Tuning an antibody Fv against phosphoglycerate mutase

The antibody covers a patch of loops and helices on a gammaproteobacterial 2,3-diphosphoglycerate-dependent phosphoglycerate mutase, where charged side chains lie beside aromatic and aliphatic ones. All structures and outcomes here are computed predictions, so real binding may differ.

Target sequence: MITTYIDIIRHGEPVGGKVFRGHTDHHLTERGIEQFQQRIKRLDYNWQHVLSSPLLRCQQSAHWLAQEQNIAMQIEPNIAEIHFGAWENQAVATVMAEEDISQLWQDPMNFCAPQGESTAALQQRALAAWHNLLKTQQGKRVLMVTHGGVMRMLAQHLLELTPSAINKLSLPYAAVMSFKVIETEYQGEQQQWVSLESMDGTEL

Starting Fv: VH: QVQLVQSGAEVKKPGASVKVSCKAFGYTFIDYEMHWVRQAPGQGLEWVGWIIPSNGKTNYAQKFQGRVTMTRDTSISTAYMELSRLRSDDTAVYYCARDSNQLIFRFIMEYWGQGTMVTVSS VL: DIQMTQSPSSVSASVGDRVTIACRASQSVYSALNWYQQRPGKAPQLLIYAASILHSGVPSRFSGSGSGTDFTLTINSLQPEDFATYYCQQVVRNPFTFGGGTKLEIK

The two are predicted to dock like this:
Amino acid sequence: MITTYIDIIRHGEPVGGKVFRGHTDHHLTERGIEQFQQRIKRLDYNWQHVLSSPLLRCQQSAHWLAQEQNIAMQIEPNIAEIHFGAWENQAVATVMAEEDISQLWQDPMNFCAPQGESTAALQQRALAAWHNLLKTQQGKRVLMVTHGGVMRMLAQHLLELTPSAINKLSLPYAAVMSFKVIETEYQGEQQQWVSLESMDGTEL
Amino acid sequence: QVQLVQSGAEVKKPGASVKVSCKAFGYTFIDYEMHWVRQAPGQGLEWVGWIIPSNGKTNYAQKFQGRVTMTRDTSISTAYMELSRLRSDDTAVYYCARDSNQLIFRFIMEYWGQGTMVTVSS
Amino acid sequence: DIQMTQSPSSVSASVGDRVTIACRASQSVYSALNWYQQRPGKAPQLLIYAASILHSGVPSRFSGSGSGTDFTLTINSLQPEDFATYYCQQVVRNPFTFGGGTKLEIK
Repeated sequence: MITTYIDIIRHGEPVGGKVFRGHTDHHLTERGIEQFQQRIKRLDYNWQHVLSSPLLRCQQSAHWLAQEQNIAMQIEPNIAEIHFGAWENQAVATVMAEEDISQLWQDPMNFCAPQGESTAALQQRALAAWHNLLKTQQGKRVLMVTHGGVMRMLAQHLLELTPSAINKLSLPYAAVMSFKVIETEYQGEQQQWVSLESMDGTEL
Repeated sequence: QVQLVQSGAEVKKPGASVKVSCKAFGYTFIDYEMHWVRQAPGQGLEWVGWIIPSNGKTNYAQKFQGRVTMTRDTSISTAYMELSRLRSDDTAVYYCARDSNQLIFRFIMEYWGQGTMVTVSS
Repeated sequence: DIQMTQSPSSVSASVGDRVTIACRASQSVYSALNWYQQRPGKAPQLLIYAASILHSGVPSRFSGSGSGTDFTLTINSLQPEDFATYYCQQVVRNPFTFGGGTKLEIK
């Protein structure tokens, strides 16, 4: 029986305001830097590996943590945020005034911005990263630094959430979900058990 | 830390205009939308509109279209709401309220100014 | 415009009571529903967003539920500071309309 812990944390507040940010590569505000650091201090775990989205708002804090605690760090493109296509870097308020964005709430599993990436494609690549992490970092405690969209799609699959439940997750900046993965062999077959051990969605 | 400080009470005659200011402290002004909400004495809350400070774009409730103008001065982190051709039923407390950017797809009036009483009487 | 109807318009209750306030939208607002508390003479304060998520610093005795058109704010074990007016608000579509309010008074 081998136990792996995966803590998944959302980046802190980025510059640029309330936009469909996606792959738009904004850096963190001073508040965003502090949010991440305060959450890390509150968790107080000894991570043995840090996996980060390539986007600057994640890398900035992941790099800080890796240096601060002398932890190996890896960049994982498959946990980058959803690409919002034509909506990239547009204010949500501006798009909402001109287009119907209700699909995000009504049918989140099939959402796709014009010329963008579907949530199904996002979930597929996020799960590929999840499974690879379990192979390469088995038996360790790992921190995954990523985005709200990635966290929702992973949680949906791992916890078998209904579409409506996805929208009930509180994932403010630096929110964390802590997963425990137990892997065992029974009668020659590999078995895996995933549980959400804790969640901290308090605002910092 | 986050604080919105509004201009003082105003007394106006019907037909006049009023301009209410809302000065922002403790955050990056251009990164957050600003809402305006009013409340007539003894009545409920009524959304007037919003402004996006980074580009100055506005969106008004239809009821106020043509009479309200929302502006901002980013150099002093201040939002303004001007209401023209005042009527007695415009007598209300006017609030500015900052939206949150933590939840991209949610509009949340997270921090509120103290309110500005505007009285319209002959 | 989306009409937001609150009931009851007022309720009298005692400290320690459980109170439930209803909010109904004239069309689906999905989960895009906020709750605010306004104490006499004060600006409103956010309590709950996304129908059920407590804003930072809000006591756990407050809870929100519902989706679509029917929503509920529940206050368990009322405290003296909870006597105020409560407003729901939809944030799906302009204008972002509020309910008419529910005044919670001490019995």

Numbering runs sequentially along each chain, without an antibody scheme. Binder residues are labelled heavy or light, and all others belong to the target. Each round starts from the best design so far.

Round 1 tries heavy p.Arg106Tyr + light p.Val92Phe. The arginine makes a backbone hydrogen bond to Lys18, and the valine only grazes Met96. The pair is predicted to bind far better and is kept. The tyrosine retains the backbone bond, both new rings lie against Trp105, and the phenylalanine also meets Ser102. Covering the large nonpolar face of this helical tryptophan probably helps, though neither swap can be credited alone.

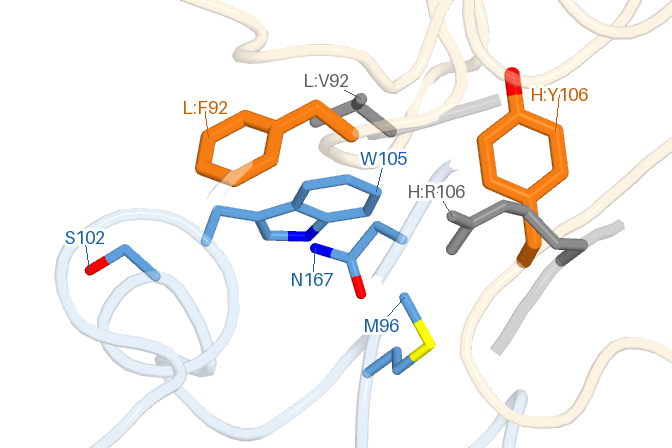
Heavy p.Arg106Tyr + light p.Val92Phe, with old side chains gray, new ones orange, and target Met96, Ser102, Trp105 and Asn167 blue. These views use one predicted model apiece and draw its polar contacts as dashes; the text goes by what most predictions agree on, which may be fewer bonds.

Round 2 makes heavy p.Gln102Glu + light p.Ala32Pro. The glutamine rests against Pro172 and Tyr173, hydrogen bonding to the latter's backbone, while the alanine touches Trp105. Predicted binding is better, and both swaps carry forward. The glutamate keeps the packing without that bond, the proline stays on Trp105, and neighbouring light Ser31 gains a hydrogen bond to Trp105. Proline may steady its loop, and the acid may suit nearby Arg10 and Arg31.

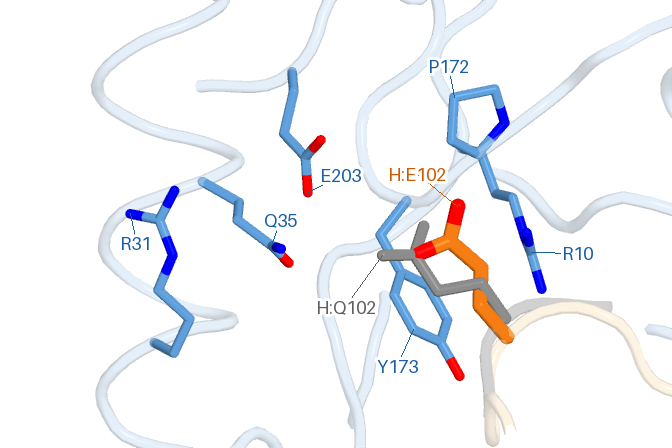
Heavy p.Gln102Glu with target Arg10, Arg31, Pro172 and Tyr173.

Round 3 brings heavy p.Ile52Val + light p.Pro32Val. The isoleucine sits on Ala93 and the proline on Trp105. This variant is predicted to bind worse and is dropped. Heavy Val52 only skims Ala91, Ala93 and Thr94. Light Val32 still meets Trp105, but the light Ser31 bond disappears. Looser packing at either site could be responsible.

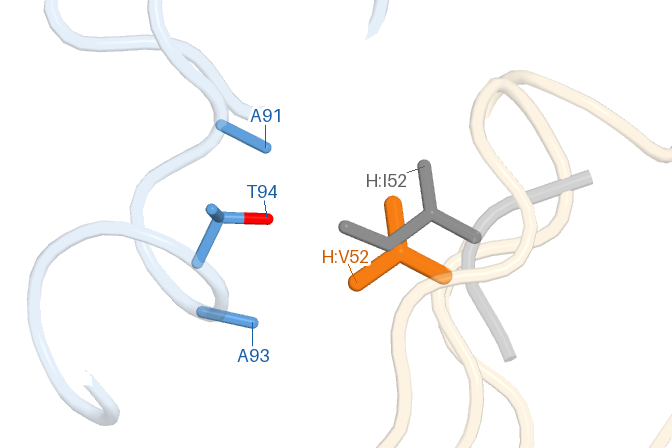
Heavy p.Ile52Val beside target Ala91, Ala93 and Thr94.

Round 4 tests light p.Pro32Leu + light p.Phe92Trp. Both old residues contact Trp105, and the phenylalanine also contacts Ser102. The prediction is far worse binding, so neither stays. Those contacts survive and light Trp92 reaches Ile101, but light Ser31 loses its bond. Two larger side chains may be too much for the space around Trp105.

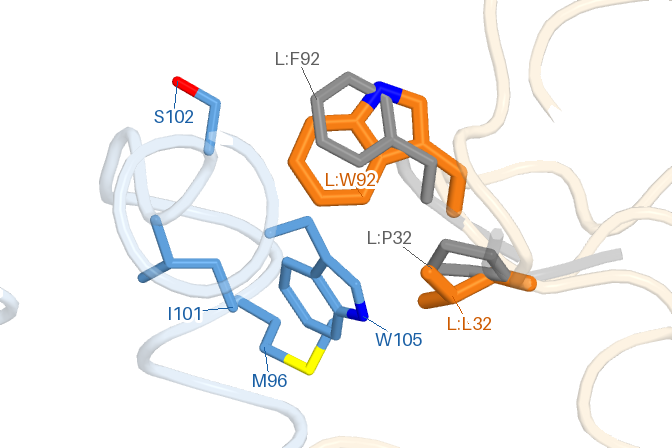
Light p.Pro32Leu + light p.Phe92Trp with target Ile101, Ser102 and Trp105.

Round 5 combines heavy p.Asn101Gly + light p.Phe92Ser. The asparagine hydrogen bonds to Glu13, leans on Lys18 and has a backbone bond to Tyr173, while the phenylalanine covers Ser102 and Trp105. Predicted to bind far worse, the pair is discarded. Glycine keeps only the backbone bond, and serine merely brushes Met96 and Trp105. Stripping side-chain contacts from two parts of the interface is the likely cost.

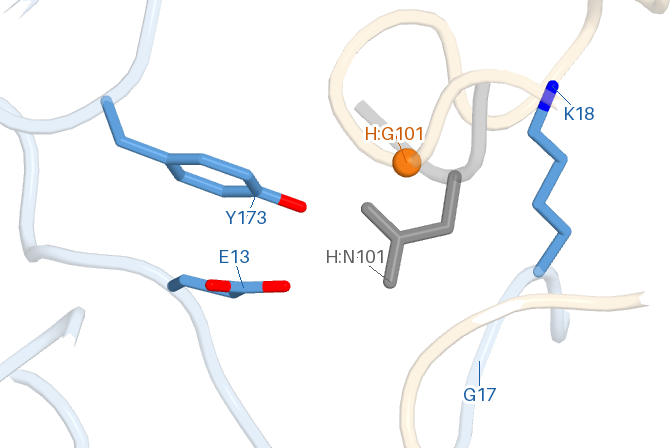
Heavy p.Asn101Gly among target Glu13, Gly17, Lys18 and Tyr173.

Round 6 applies heavy p.Glu102Gln + light p.Arg93Asn. The glutamate lies against Pro172 and Tyr173, and the arginine lightly touches Met96 and Asp100. Binding is predicted to be worse, and both are set aside. The glutamine regains its bond to the Tyr173 backbone and adds a backbone bond to Arg10, while the asparagine finds no lasting partner. Each swap removes a charge near an opposite one on the target, which may outweigh the added bonds.

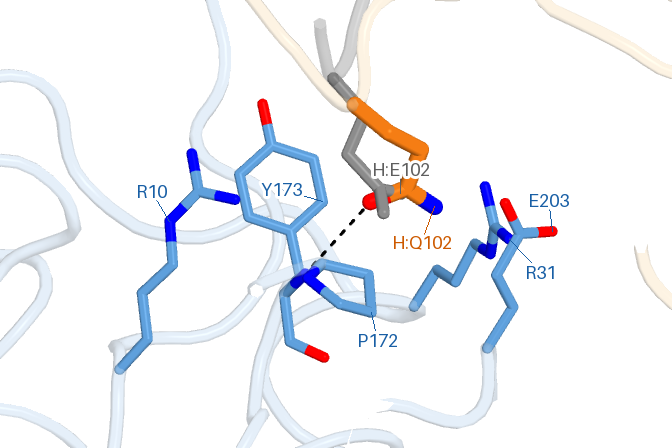
Heavy p.Glu102Gln with target Arg10, Arg31, Pro172, Tyr173 and Glu203.

Round 7 introduces heavy p.Asp31Tyr + heavy p.Ser100Thr. The aspartate touches Gly17, and the serine has a backbone bond to Lys18. Predicted binding is about the same, so the best design so far stands. The tyrosine spreads across Val15, Gly16, Gly17 and Thr29, and the threonine preserves the backbone bond. Wider coverage of this glycine-rich loop apparently adds little.

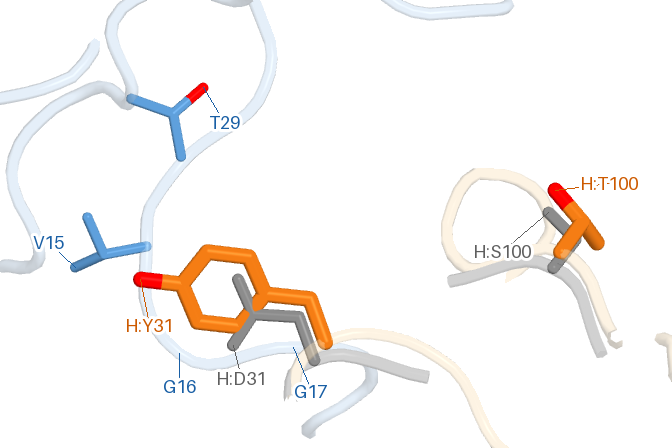
Heavy p.Asp31Tyr + heavy p.Ser100Thr with target Val15, Gly16, Gly17 and Thr29.

Round 8 uses heavy p.Asp31Tyr + light p.Tyr49Gln. The aspartate again starts on Gly17, while the framework tyrosine just reaches Ser170. The variant is predicted to bind about equally well and is not adopted. Heavy Tyr31 makes the same broad contact as before, and light Gln49 has no persistent one. Both positions seem peripheral, although opposing effects could cancel.

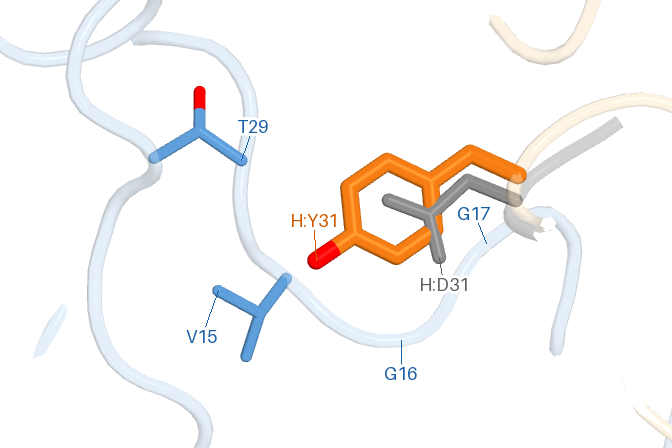
Heavy p.Asp31Tyr beside target Val15, Gly16, Gly17 and Thr29.

Round 9 tries heavy p.Asp31Thr + heavy p.Ser100Glu, replacing the residues that touch Gly17 and bond to Lys18, respectively. It is predicted to bind worse and goes no further. Both interactions persist, and the glutamate even adds a salt bridge to Lys18. Elsewhere, heavy Phe107 leaves Lys18 and the light Ser31 bond is lost, but the contacts offer no clear explanation.

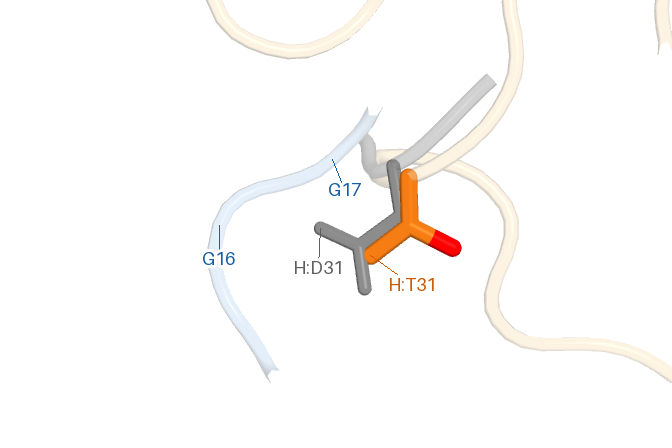
Heavy p.Asp31Thr next to target Gly16 and Gly17.

Round 10 pairs heavy p.Asn101Val + light p.Pro32Val. The asparagine engages Glu13, Lys18 and Tyr173, and the proline rests on Trp105. Worse binding is predicted, so both originals remain. Heavy Val101 touches Gly17 and Lys18 and keeps the backbone bond to Tyr173, but its side chain cannot hydrogen bond to Glu13. Light Val32 holds Trp105, again without the light Ser31 bond. Either polar loss may contribute.

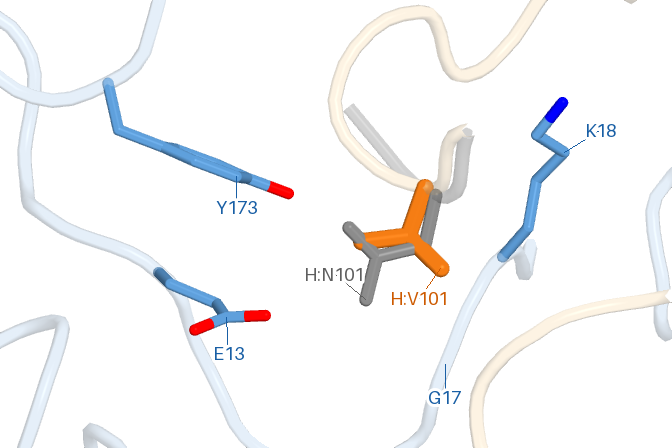
Heavy p.Asn101Val among target Glu13, Gly17, Lys18 and Tyr173.

Round 11 makes heavy p.Leu103Asn + light p.Asn94Gly. The leucine has a backbone bond to Lys18, and light Asn94 grazes Met96 and Ala97. Predicted binding is essentially unchanged, and neither swap is retained. Heavy Asn103 only brushes Lys18 and Arg152, and the glycine makes no stable contact, suggesting that neither old side chain is essential. The light Ser31 bond vanishes here too, so its loss need not be costly.

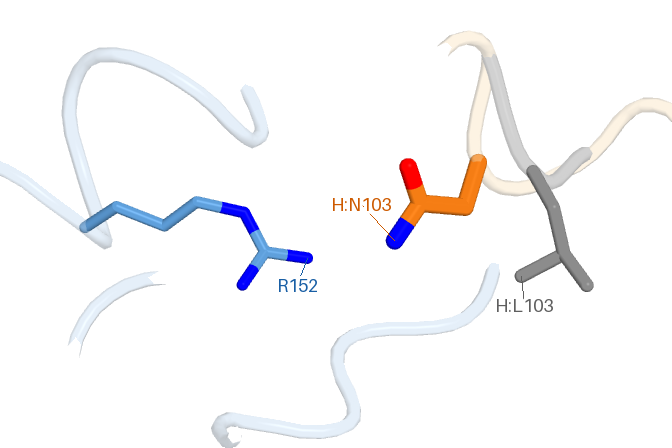
Heavy p.Leu103Asn near target Arg152.

Round 12 tests heavy p.Glu102Arg + light p.Tyr30Asn. The glutamate contacts Pro172 and Tyr173, while the tyrosine lies along Ser102, Trp105 and Gln106 and hydrogen bonds to Gln106. This pair is predicted to bind far worse and is rejected. The arginine trades the old packing for a salt bridge to Glu203, and the asparagine loses Ser102 and the Gln106 bond. A positive charge near Arg10 and the missing ring are both plausible causes.

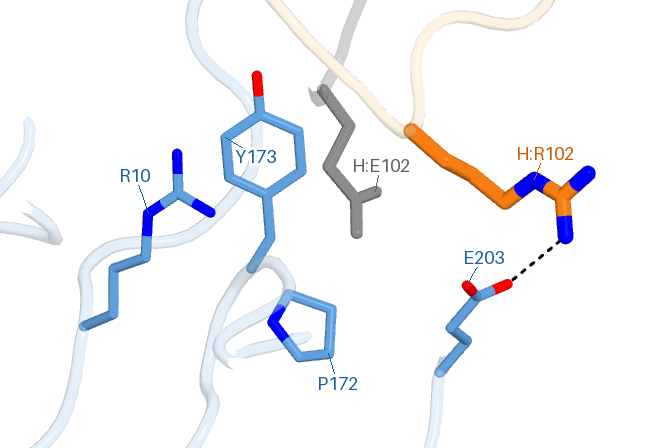
Heavy p.Glu102Arg with target Arg10, Pro172, Tyr173 and Glu203.

Round 13 brings light p.Tyr30Leu + light p.Asn94Leu. The tyrosine spans Ser102, Trp105 and Gln106, and the asparagine skims Met96 and Ala97. Predicted binding gets worse, leaving the best design so far in place. Light Leu94 settles against Met96 and Ala97, but light Leu30 gives up Ser102 and the Gln106 bond. Hydrophobicity alone seems a poor substitute for the tyrosine's reach and hydroxyl.

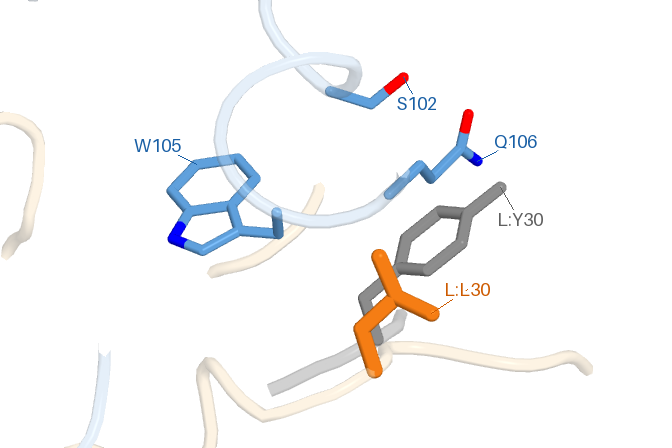
Light p.Tyr30Leu beside target Ser102, Trp105 and Gln106.

Round 14 combines light p.Tyr30Gln + light p.Phe92Tyr. Both old rings touch Ser102 and Trp105, and light Tyr30 also bonds to Gln106. The result is predicted to bind worse and is dropped. Light Tyr92 keeps its packing and makes its own bond to Gln106, while light Gln30 touches only Trp105 and Gln106. Since another residue now supplies that bond, the ring at light position 30 may matter in itself.

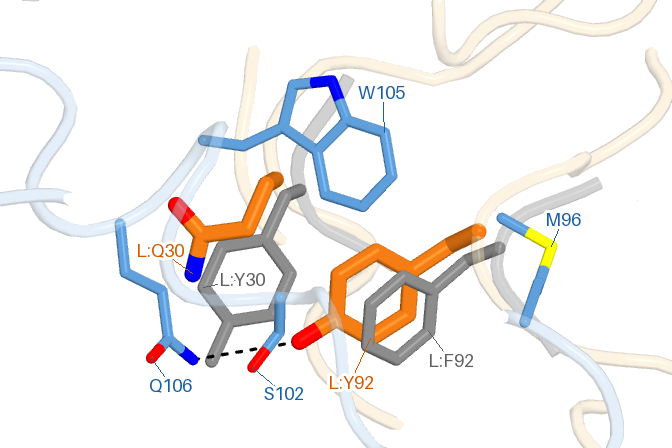
Light p.Tyr30Gln + light p.Phe92Tyr with target Met96, Ser102, Trp105 and Gln106.

Round 15 applies heavy p.Leu103Ala + heavy p.Ile104Pro. The leucine has its backbone bond to Lys18, and the isoleucine rests on Phe20. This variant is predicted to bind better, and both swaps are kept. The alanine only grazes Lys18, and the proline lightly touches Arg10, Lys18 and Val92, but adjacent heavy Phe105 now reaches Trp105. The swapped residues' own contacts do not explain the gain; they may favor a loop shape that positions this ring.

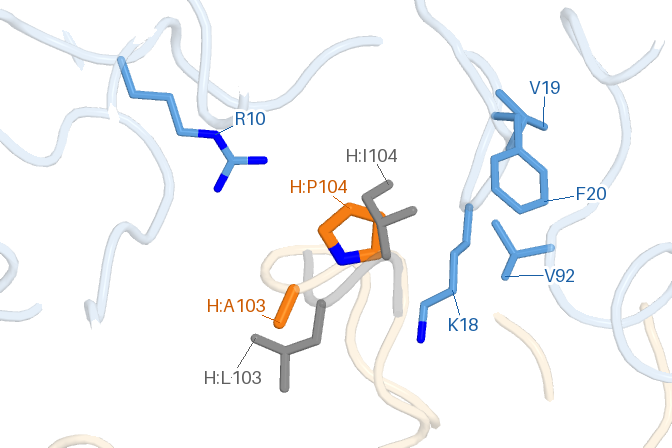
Heavy p.Leu103Ala + heavy p.Ile104Pro with target Arg10, Lys18, Phe20 and Val92.

The overall best design carries heavy p.Gln102Glu + p.Leu103Ala + p.Ile104Pro + p.Arg106Tyr and light p.Ala32Pro + p.Val92Phe. It is predicted to bind far better than the start, with a confidently modelled interface.

Final Fv: VH: QVQLVQSGAEVKKPGASVKVSCKAFGYTFIDYEMHWVRQAPGQGLEWVGWIIPSNGKTNYAQKFQGRVTMTRDTSISTAYMELSRLRSDDTAVYYCARDSNEAPFYFIMEYWGQGTMVTVSS VL: DIQMTQSPSSVSASVGDRVTIACRASQSVYSPLNWYQQRPGKAPQLLIYAASILHSGVPSRFSGSGSGTDFTLTINSLQPEDFATYYCQQVFRNPFTFGGGTKLEIK

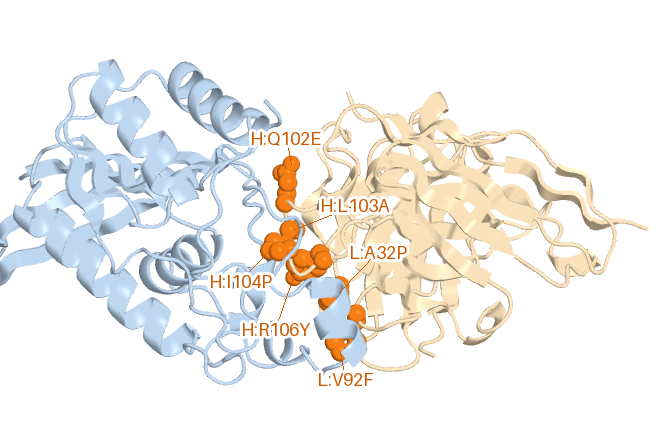
The whole final complex, with the target pale blue, the binder pale orange and side chains that differ from the start as orange spheres.

Above all, the predictions favor rings around target Trp105: heavy Phe105 and heavy Tyr106, together with light Tyr30, light Pro32 and light Phe92. Heavy Phe105 also reaches Phe20, Phe84 and Leu104. A second nonpolar patch, around Ala93, takes bulky side chains from heavy Trp50, heavy Ile52 and heavy Phe107.

On the polar side, they favor an acid at heavy position 102, which forms a salt bridge with Arg31 in the final model, and asparagine at heavy position 101 against Lys18 and Tyr173. Heavy Asp99 pairs with Lys18, and compact alanine and proline suit heavy positions 103 and 104.

Because every swap comes paired, the warnings are inferences. The predictions argue against removing the ring at light position 30 or 92, enlarging light positions 32 and 92 together, replacing light Pro32 or heavy Asn101, and neutralizing or reversing heavy Glu102. An extra salt bridge or a wider contact at the edge does not guarantee better predicted binding.